Substitutions in a nanobody modelled against the Leptospira protein LBJ_1240

The target was the UPF0235 protein LBJ_1240 from Leptospira borgpetersenii serovar Hardjo-bovis, possibly a single domain of it, with the sequence: MKFTVRVKPNSKKIFFRKEEDGSVTIAVREPALEGKANEAVIETISREMKIPKRKIRIVSGEKGKKKTIEIDP

The starting binder was a nanobody (VHH) of 122 residues: QVQLQESGGGLVQAGGSLRLSCAKSGRTFIVSAMGWFRQAPGKEREFVAAINLQFGITNYADSVKGRFTILRDKGMNTAYLQMNSLEPEDTAVYYCAATDLLSVREEAFDFWGQGTQVTVSS

Computed backbone of the complex, before any changes:
């Protein structure tokens, strides 16, 4: 399954939410960290949704705040 | 305000099955995830199962994988927990919970039901 998220850094709440415009936001407490942001996104999804990291990968948008995520069945 | 009501609990023999239901009422809260938690006497409340309603992604505690199934109706007002092959260790009060976040960690759930007792006899 694939979906696209917009990463919101420096959030007081950690959340994973669908917005009114249909976009999905993942909010993390960590500041944006180039080079490390992708691992932080995967770890956050794994922890928040209780999904093994091996089932989660970023398939596009690795350099930006808008990332496409794939989760294996 | 959001109200959650569990039903379907009761006494069942080991190896038996139960289906729990959780109905959400209230018009001002959009639910993004629902979960089931349980608390046995003398233990801390523990995660059982959750469903992300946006994507249909399900997650289960290791102790219930293959035996329990979380389901939702298409109206998104009711979640179910189908519990098969019940063991005495599954005896607990089962709580339904809901959140407007896609997270299924216990801390993400803001709304909780009052709980329903499940007792599995040997």
């Amino acid at each position: 399954m694939k979906f696209t998220v917009r990463v919101k850094p420096n959030s007081k709440k950690i959340f994973f939410r669908k917005e009114e415009d249909g976009s999905v936001t993942i909010a993390v407490r960590e500041p944006a960290l180039e080079g490390k942001a992708n691992e932080a996104v995967i770890e956050t999804i794994s922890r928040e949704m209780k999904i093994p990291k091996r089932k989660i990968r970023i398939v596009s948008g690795e350099k930006g705040k808008k990332k496409t995520i794939e989760i294996d069945p | 305000q959001v109200q959650l009501q569990e039903s379907g609990g009761g006494l069942v023999q080991a190896g038996g099955s139960l289906r729990l239901s959780c109905a959400k009422s209230g018009r001002t809260f959009i639910v993004s995830a629902m979960g089931w938690f349980r608390q046995a006497p003398g233990k801390e409340r523990e995660f059982v199962a959750a469903i992300n309603l946006q994507f249909g992604i399900t997650n289960y505690a290791d102790s219930v994988k293959g035996r329990f199934t979380i389901l939702r109706d298409k109206g998104m007002n009711t979640a179910y927990l189908q519990m098969n092959s019940l063991e005495p260790e599954d005896t607990a009060v089962y709580y339904c919970a809901a959140t407007d976040l896609l997270s299924v960690r216990e801390e993400a759930f803001d709304f909780w039901g009052q709980g329903t007792q499940v007792t599995v006899s040997s």

The site on the target comprised Met1, Phe3, Phe16, Arg17, Lys18 and Val24 in strands, Arg47, Glu48 and Met49 in helical structure, and Glu20, Lys50 and Ile51 in loops. It thus offered both hydrophobic and charged side chains. Residues were numbered sequentially along each chain, without an antibody numbering scheme.

Every structure and binding outcome described here was computed from models of the complex, and none was measured. Each round altered the best design so far, called the parent, and was compared with it. The starting nanobody could not be placed on the target with confidence.

Round 1. Q54D exchanged a neutral amide in the binder's CDR2 loop for a shorter, negatively charged side chain. With the parent's position uncertain, Gln54 had no assignable contacts. The substitution was predicted to be harmless but no help. The variant also lacked a reliable binding mode, and the parent was retained.

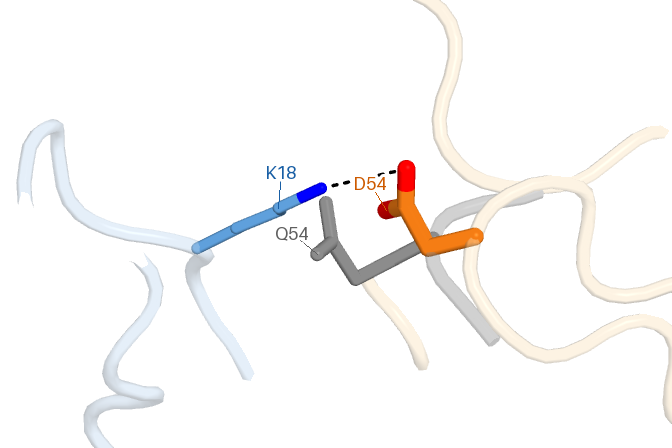
Close-up of Q54D beside target Lys18, with the old side chain in gray, the new one in orange and the target's residues in blue. Here and below, any dashes link polar atoms that lie close in one sampled model; the text counts only contacts that most of the models share.

Round 2. L102Y replaced a leucine in CDR3, whose partners were likewise unknown, with a larger aromatic residue bearing a hydroxyl. The two designs came out level in the prediction. Tyrosine appeared to be tolerated, but it did not settle the nanobody on the target and was not kept.

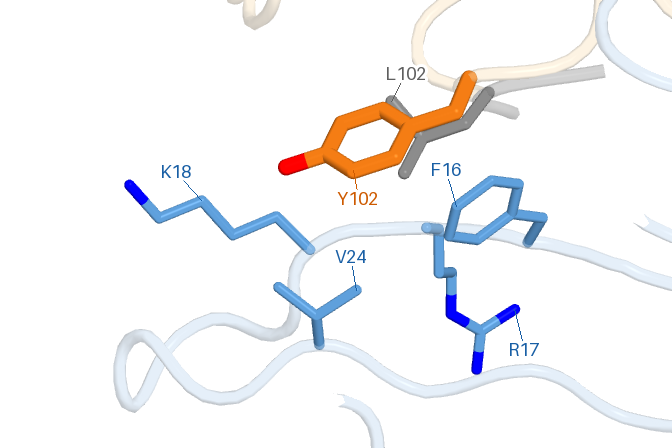
Close-up of L102Y with target Phe16, Arg17, Lys18 and Val24.

Round 3. I57D put a carboxylate in place of a hydrophobic CDR2 residue with no established contacts. The predicted effect was negative, and the change was discarded. The complex remained uncertain, although the result would fit a nonpolar environment in which a charge loses its water without gaining a partner.

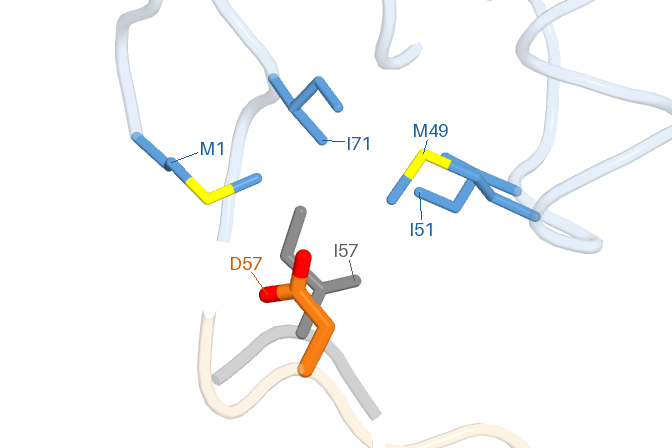
Close-up of I57D with target Met1, Met49, Ile51 and Ile71.

Round 4. L102D introduced a negative charge at the binder's Leu102, which still had no defined partners. This variant underperformed the parent in silico and was set aside. No dependable structure was available to explain it, but the contrast with tyrosine suggested that the position needed nonpolar surface or an uncharged residue.

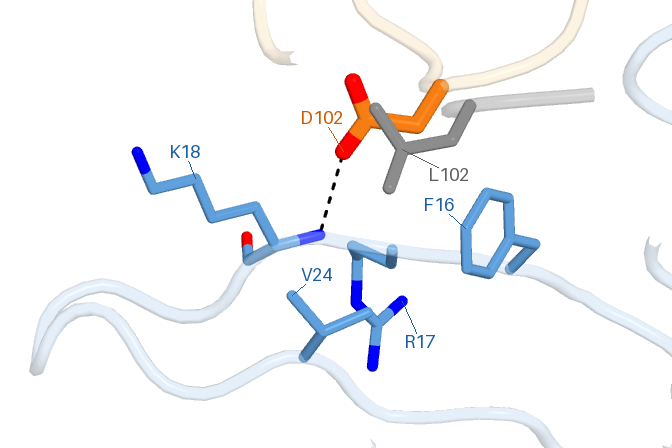
Close-up of L102D with target Phe16, Arg17, Lys18 and Val24.

Round 5. L102R gave the same unplaced leucine a long, positively charged replacement. It came out behind in the prediction, again without a trustworthy arrangement of the two proteins. Since both signs of charge had fared worse while tyrosine had not, charge itself was plausibly unwelcome here. Leucine stayed.

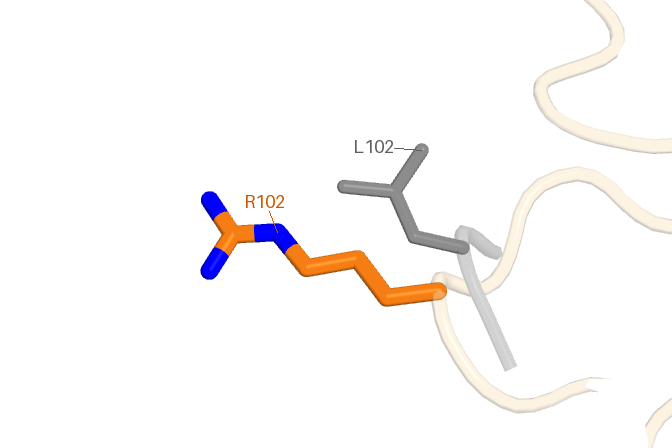
Close-up of L102R, with the old binder laid onto the new pose and no target residue near enough to be drawn.

Round 6. I57P substituted proline for the binder's Ile57, whose contacts remained undefined. The change was predicted to be harmful and was dropped. Proline restricts the backbone and removes its amide hydrogen, which may have disturbed CDR2, although the model was too uncertain to show this.

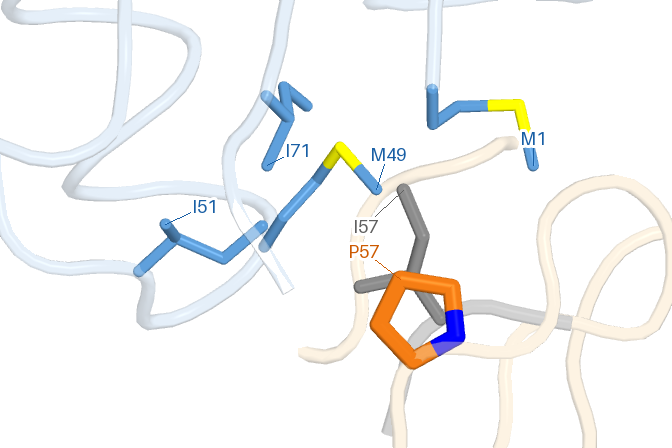
Close-up of I57P with target Met1, Met49, Ile51 and Ile71.

Round 7. I57L kept the size and hydrophobicity of that isoleucine but moved its branch point. No appreciable change in affinity was expected, and the binding mode was still unresolved. The parent was kept. Taken together, the variants at position 57 suggested a preference for a hydrophobic side chain on an unconstrained backbone, with little regard for its exact shape.

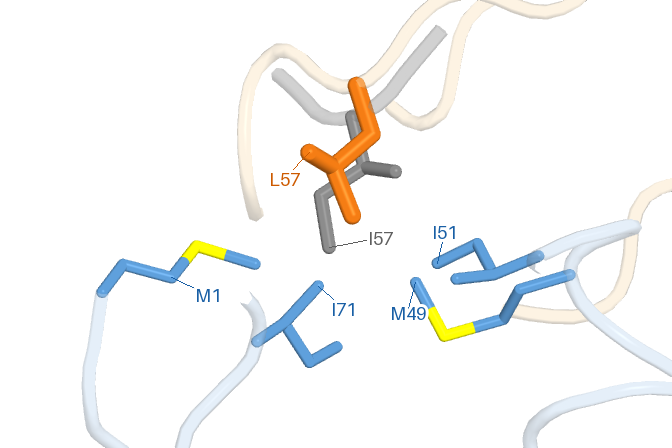
Close-up of I57L with target Met1, Met49, Ile51 and Ile71.

Round 8. F55W enlarged an aromatic residue in CDR2, where Phe55 had no contacts that could be trusted. The variant came out ahead in the prediction and became the parent. The nanobody now took up a credible position, with Trp55 resting against Met1, Phe3, Phe16, Val24 and Met49 of the target. These residues formed a hydrophobic patch spanning the strands and the helix. The broader indole ring probably covered it more completely than a phenyl ring could, giving the binder an anchor.

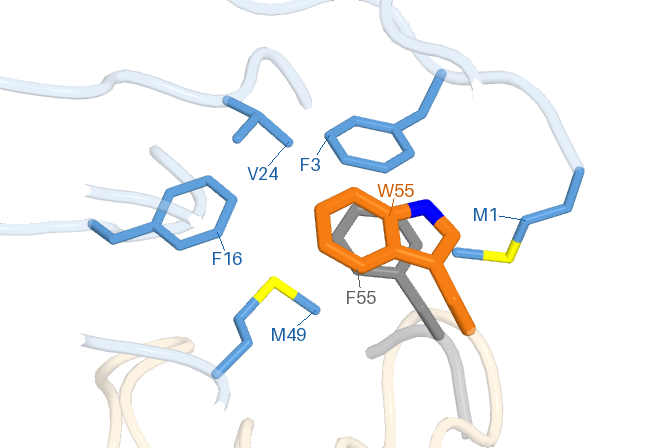
Close-up of F55W with target Met1, Phe3, Phe16, Val24 and Met49.

Round 9. N59S in CDR2 was combined with S103T and R105W in CDR3. In the parent, Asn59 hydrogen-bonded to the backbone of target Met49 and Lys50 and lay against Lys50. Ser103 touched and hydrogen-bonded to target Glu48, while Arg105 met Arg47 and Glu48 and formed a salt bridge with the latter. The set was predicted to be harmful and was rejected. The complex could no longer be modelled with confidence. Tryptophan could not have preserved the salt bridge, which was one likely cost, but the three effects could not be separated.

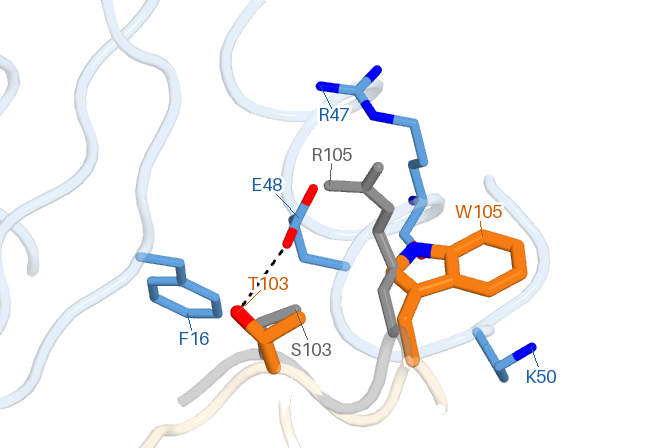
Close-up of R105W and S103T with target Phe16, Arg47, Glu48 and Lys50.

Round 10. D100W placed a bulky aromatic residue in CDR3, where Asp100 had only grazed target Arg17. It was expected to reduce affinity greatly and was not adopted. The defined binding mode was lost. So slight an original contact hardly explained this, and the large ring may instead have crowded the loop out of shape.

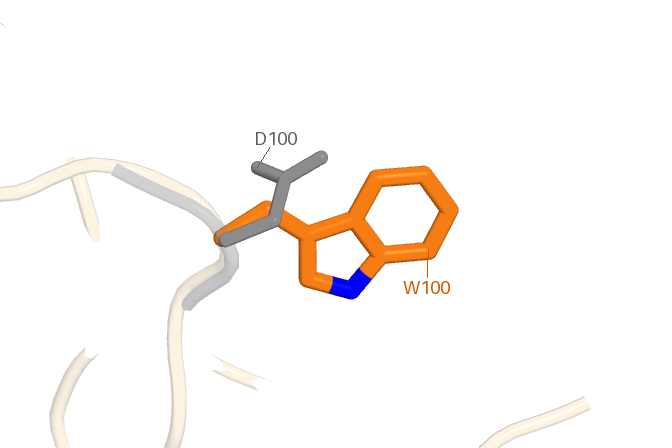
Close-up of D100W, with the variant laid onto the earlier design's pose and no target residue near enough to be drawn.

Round 11. Q54V shortened the binder's Gln54, which lay along target Lys18 and hydrogen-bonded to it. The predicted effect was neutral, leaving the parent in place. Valine lost the hydrogen bond but kept the contact with Lys18. Lysine has a long hydrocarbon stem, and nonpolar contact with it may have been sufficient in this background.

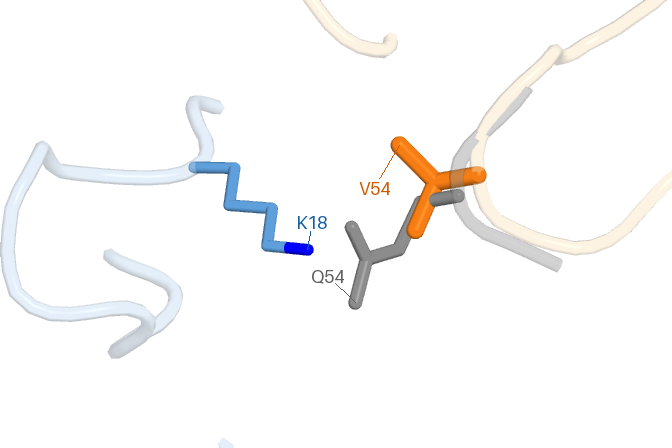
Close-up of Q54V with target Lys18.

Round 12. D100N removed the charge from the binder's Asp100, at the fringe of target Arg17, while preserving its size. The variant outperformed the parent in silico by a wide margin and replaced it. Asn100 itself only brushed target Arg17 and Lys18. Elsewhere, binder Ile30 gained contact with target Glu20, and binder Leu102 with target Lys18. Meanwhile, Asn59 lost its hydrogen bonds to the target backbone, and binder Leu101 drew back from target Arg17. These contacts did not readily explain the gain, nor did simple electrostatics, since an acid near basic residues might have seemed favorable. Given the result with tryptophan, a small neutral residue perhaps best suited the conformation of CDR3.

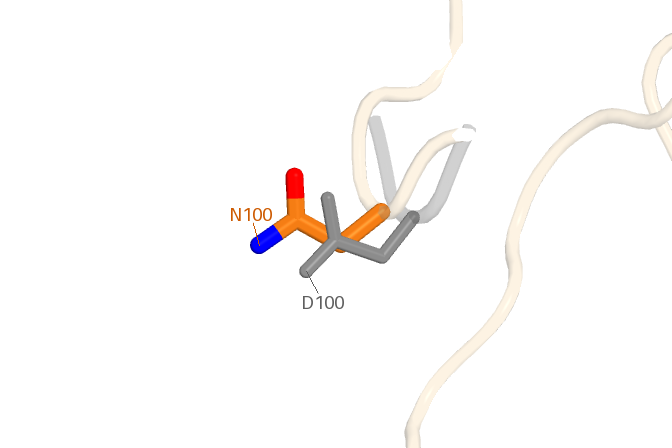
Close-up of D100N, with no target residue near enough to be drawn.

Round 13. A33V added bulk to a CDR1 residue that had no persistent contact with the target. The prediction showed no real difference, and the change was not carried forward. Val33 also stayed clear of the target. Binder Asn59 regained its hydrogen bond to the backbone of Met49 but left Lys50, while binder Leu101 returned to Arg17 and Leu102 left Lys18. These indirect shifts may have offset one another.

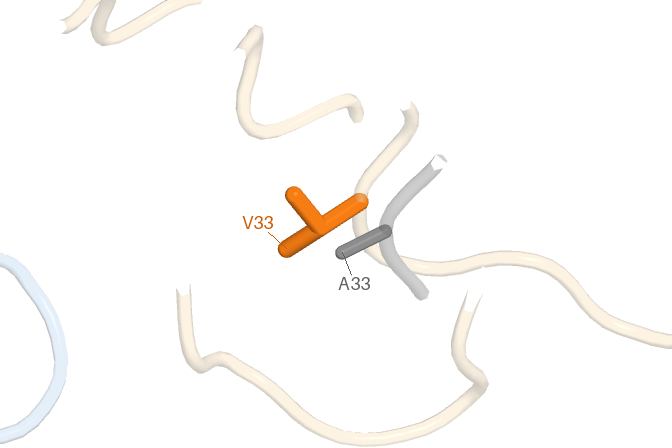
Close-up of A33V, with no target residue near enough to be drawn.

Round 14. S32Q in CDR1 accompanied S103H and R105Q in CDR3. Ser32 had made only glancing contact with target Lys18, and Ser103 had hydrogen-bonded to target Glu48. Arg105 had formed its salt bridge with Glu48 while lying close to the like charge of target Arg47. The predicted effect was strongly negative, and the parent stood. No reliable complex remained. Any relief of repulsion from Arg47 was apparently outweighed, possibly by disruption around Glu48, as in round 9, although no single substitution could be blamed.

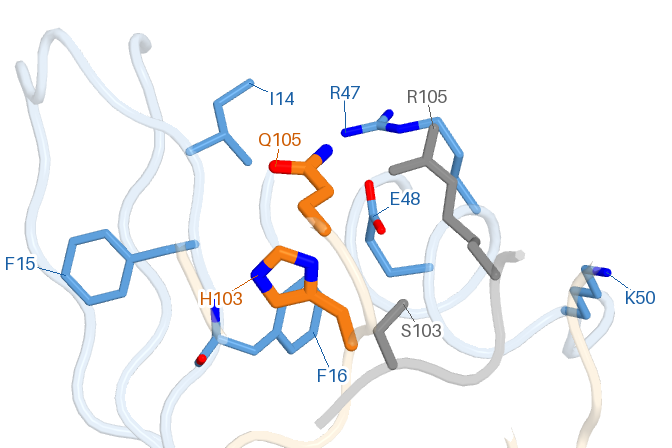
Close-up of S103H and R105Q with target Ile14, Phe15, Phe16, Arg47, Glu48 and Lys50.

Round 15. Q54V was tested on the parent carrying Asn100, in which Gln54 still touched and hydrogen-bonded to target Lys18. This time it came out far behind in the prediction and was discarded. Val54 again kept only nonpolar contact with Lys18. In addition, binder Ile30, Ile57 and Leu102 parted from target Glu20, Met49 and Lys18, respectively, although Asn59 recovered its hydrogen bonds to the backbone of Met49 and Lys50. Because losing the Gln54 hydrogen bond had been harmless in round 11, the penalty more likely reflected this wider rearrangement.

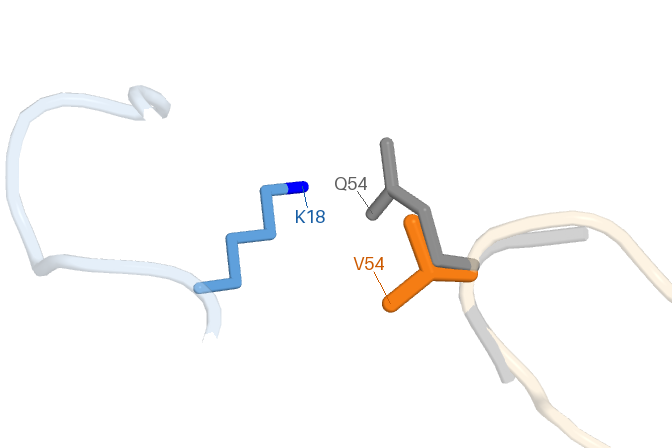
Close-up of Q54V in the Asn100 background, with target Lys18.

Round 16. N59D, L101Y and L102V were introduced together. Binder Asn59 had rested against target Lys50, and Leu101 had skimmed target Phe15, Phe16 and Arg17. Leu102 had contacted target Phe16, Arg17, Lys18 and Val24, with a hydrogen bond between its backbone and that of Phe16. The combination heavily underperformed in silico and was rejected. The nanobody's placement became uncertain once more. The shorter valine may have underfilled the space that leucine occupied, but the new charge at 59 or the ring at 101 could equally have been responsible.

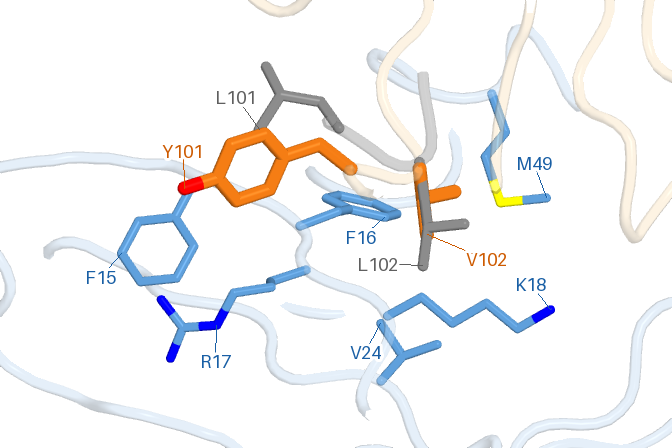
Close-up of L102V and L101Y with target Phe15, Phe16, Arg17, Lys18, Val24 and Met49.

Round 17. A33V, Q54V and L102F were combined. In the parent, Ala33 made no lasting contact, Gln54 hydrogen-bonded to target Lys18, and Leu102 sat against target Phe16, Arg17, Lys18 and Val24. The set was expected to enhance affinity and was adopted. Val33 remained away from the target, and Val54 touched Lys18 without a hydrogen bond. Phe102 kept all of leucine's partners, including the backbone hydrogen bond with Phe16. Binder Asn59 regained its bond to the backbone of Met49 and Leu101 met Arg17, while the contacts of Ile30 with Glu20 and Asn59 with Lys50 disappeared. The aromatic ring may have filled its site better, particularly as neither valine had helped alone. However, L102F was never tested separately, so the gain belonged to the combination.

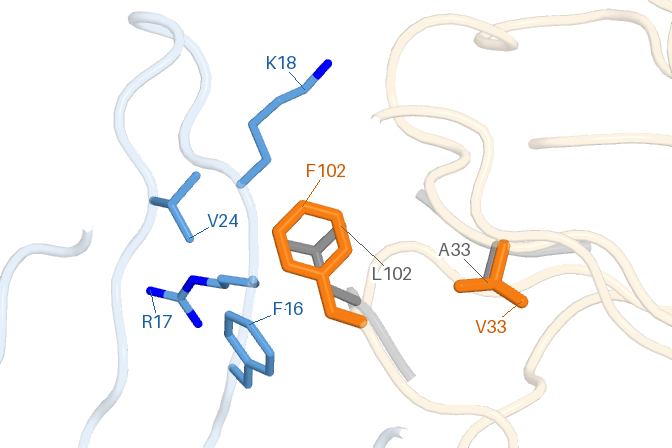
Close-up of L102F and A33V with target Phe16, Arg17, Lys18 and Val24.

The best design overall was that of round 17, carrying A33V, Q54V, F55W, D100N and L102F. It came out far ahead of the starting nanobody in the prediction, although its interface was modelled with only moderate confidence. Its sequence was: QVQLQESGGGLVQAGGSLRLSCAKSGRTFIVSVMGWFRQAPGKEREFVAAINLVWGITNYADSVKGRFTILRDKGMNTAYLQMNSLEPEDTAVYYCAATNLFSVREEAFDFWGQGTQVTVSS

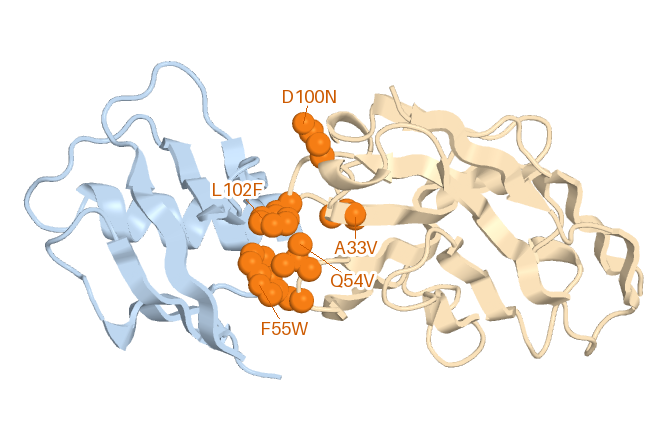
The whole final complex, with the target in pale blue, the binder in pale orange and the side chains that differ from the start as orange spheres.

For this target, the predictions favored a hydrophobic center bordered by polar contacts. Binder position 55 called for a large aromatic residue, with tryptophan covering target Met1, Phe3, Phe16, Val24 and Met49, and an aliphatic residue at 57 lay against Met1. Position 102 suited leucine or phenylalanine, which contacted target Phe16, Arg17, Lys18 and Val24 while pairing with the backbone of Phe16. Position 100 did best with the small, neutral asparagine, despite hardly reaching the target.

At the target's helix, the favored design kept binder Ser103, Val104 and Arg105, all engaging Glu48 through a hydrogen bond, a backbone pairing and a salt bridge, respectively. Val104 also lay against target Met49 and Lys50. At the margins, binder Arg27 formed a salt bridge with target Glu20, Leu101 met Arg17, and Asn59 bonded to the backbone of Met49, although that bond did not track the outcomes.

The predictions argued against charge at binder position 102, aspartate or proline at 57, tryptophan at 100, and the combinations that replaced Ser103 and Arg105 together. Valine at 54 was neutral, harmful or part of an improvement depending on its background, so it could be favored only alongside the substitutions with which it had done well.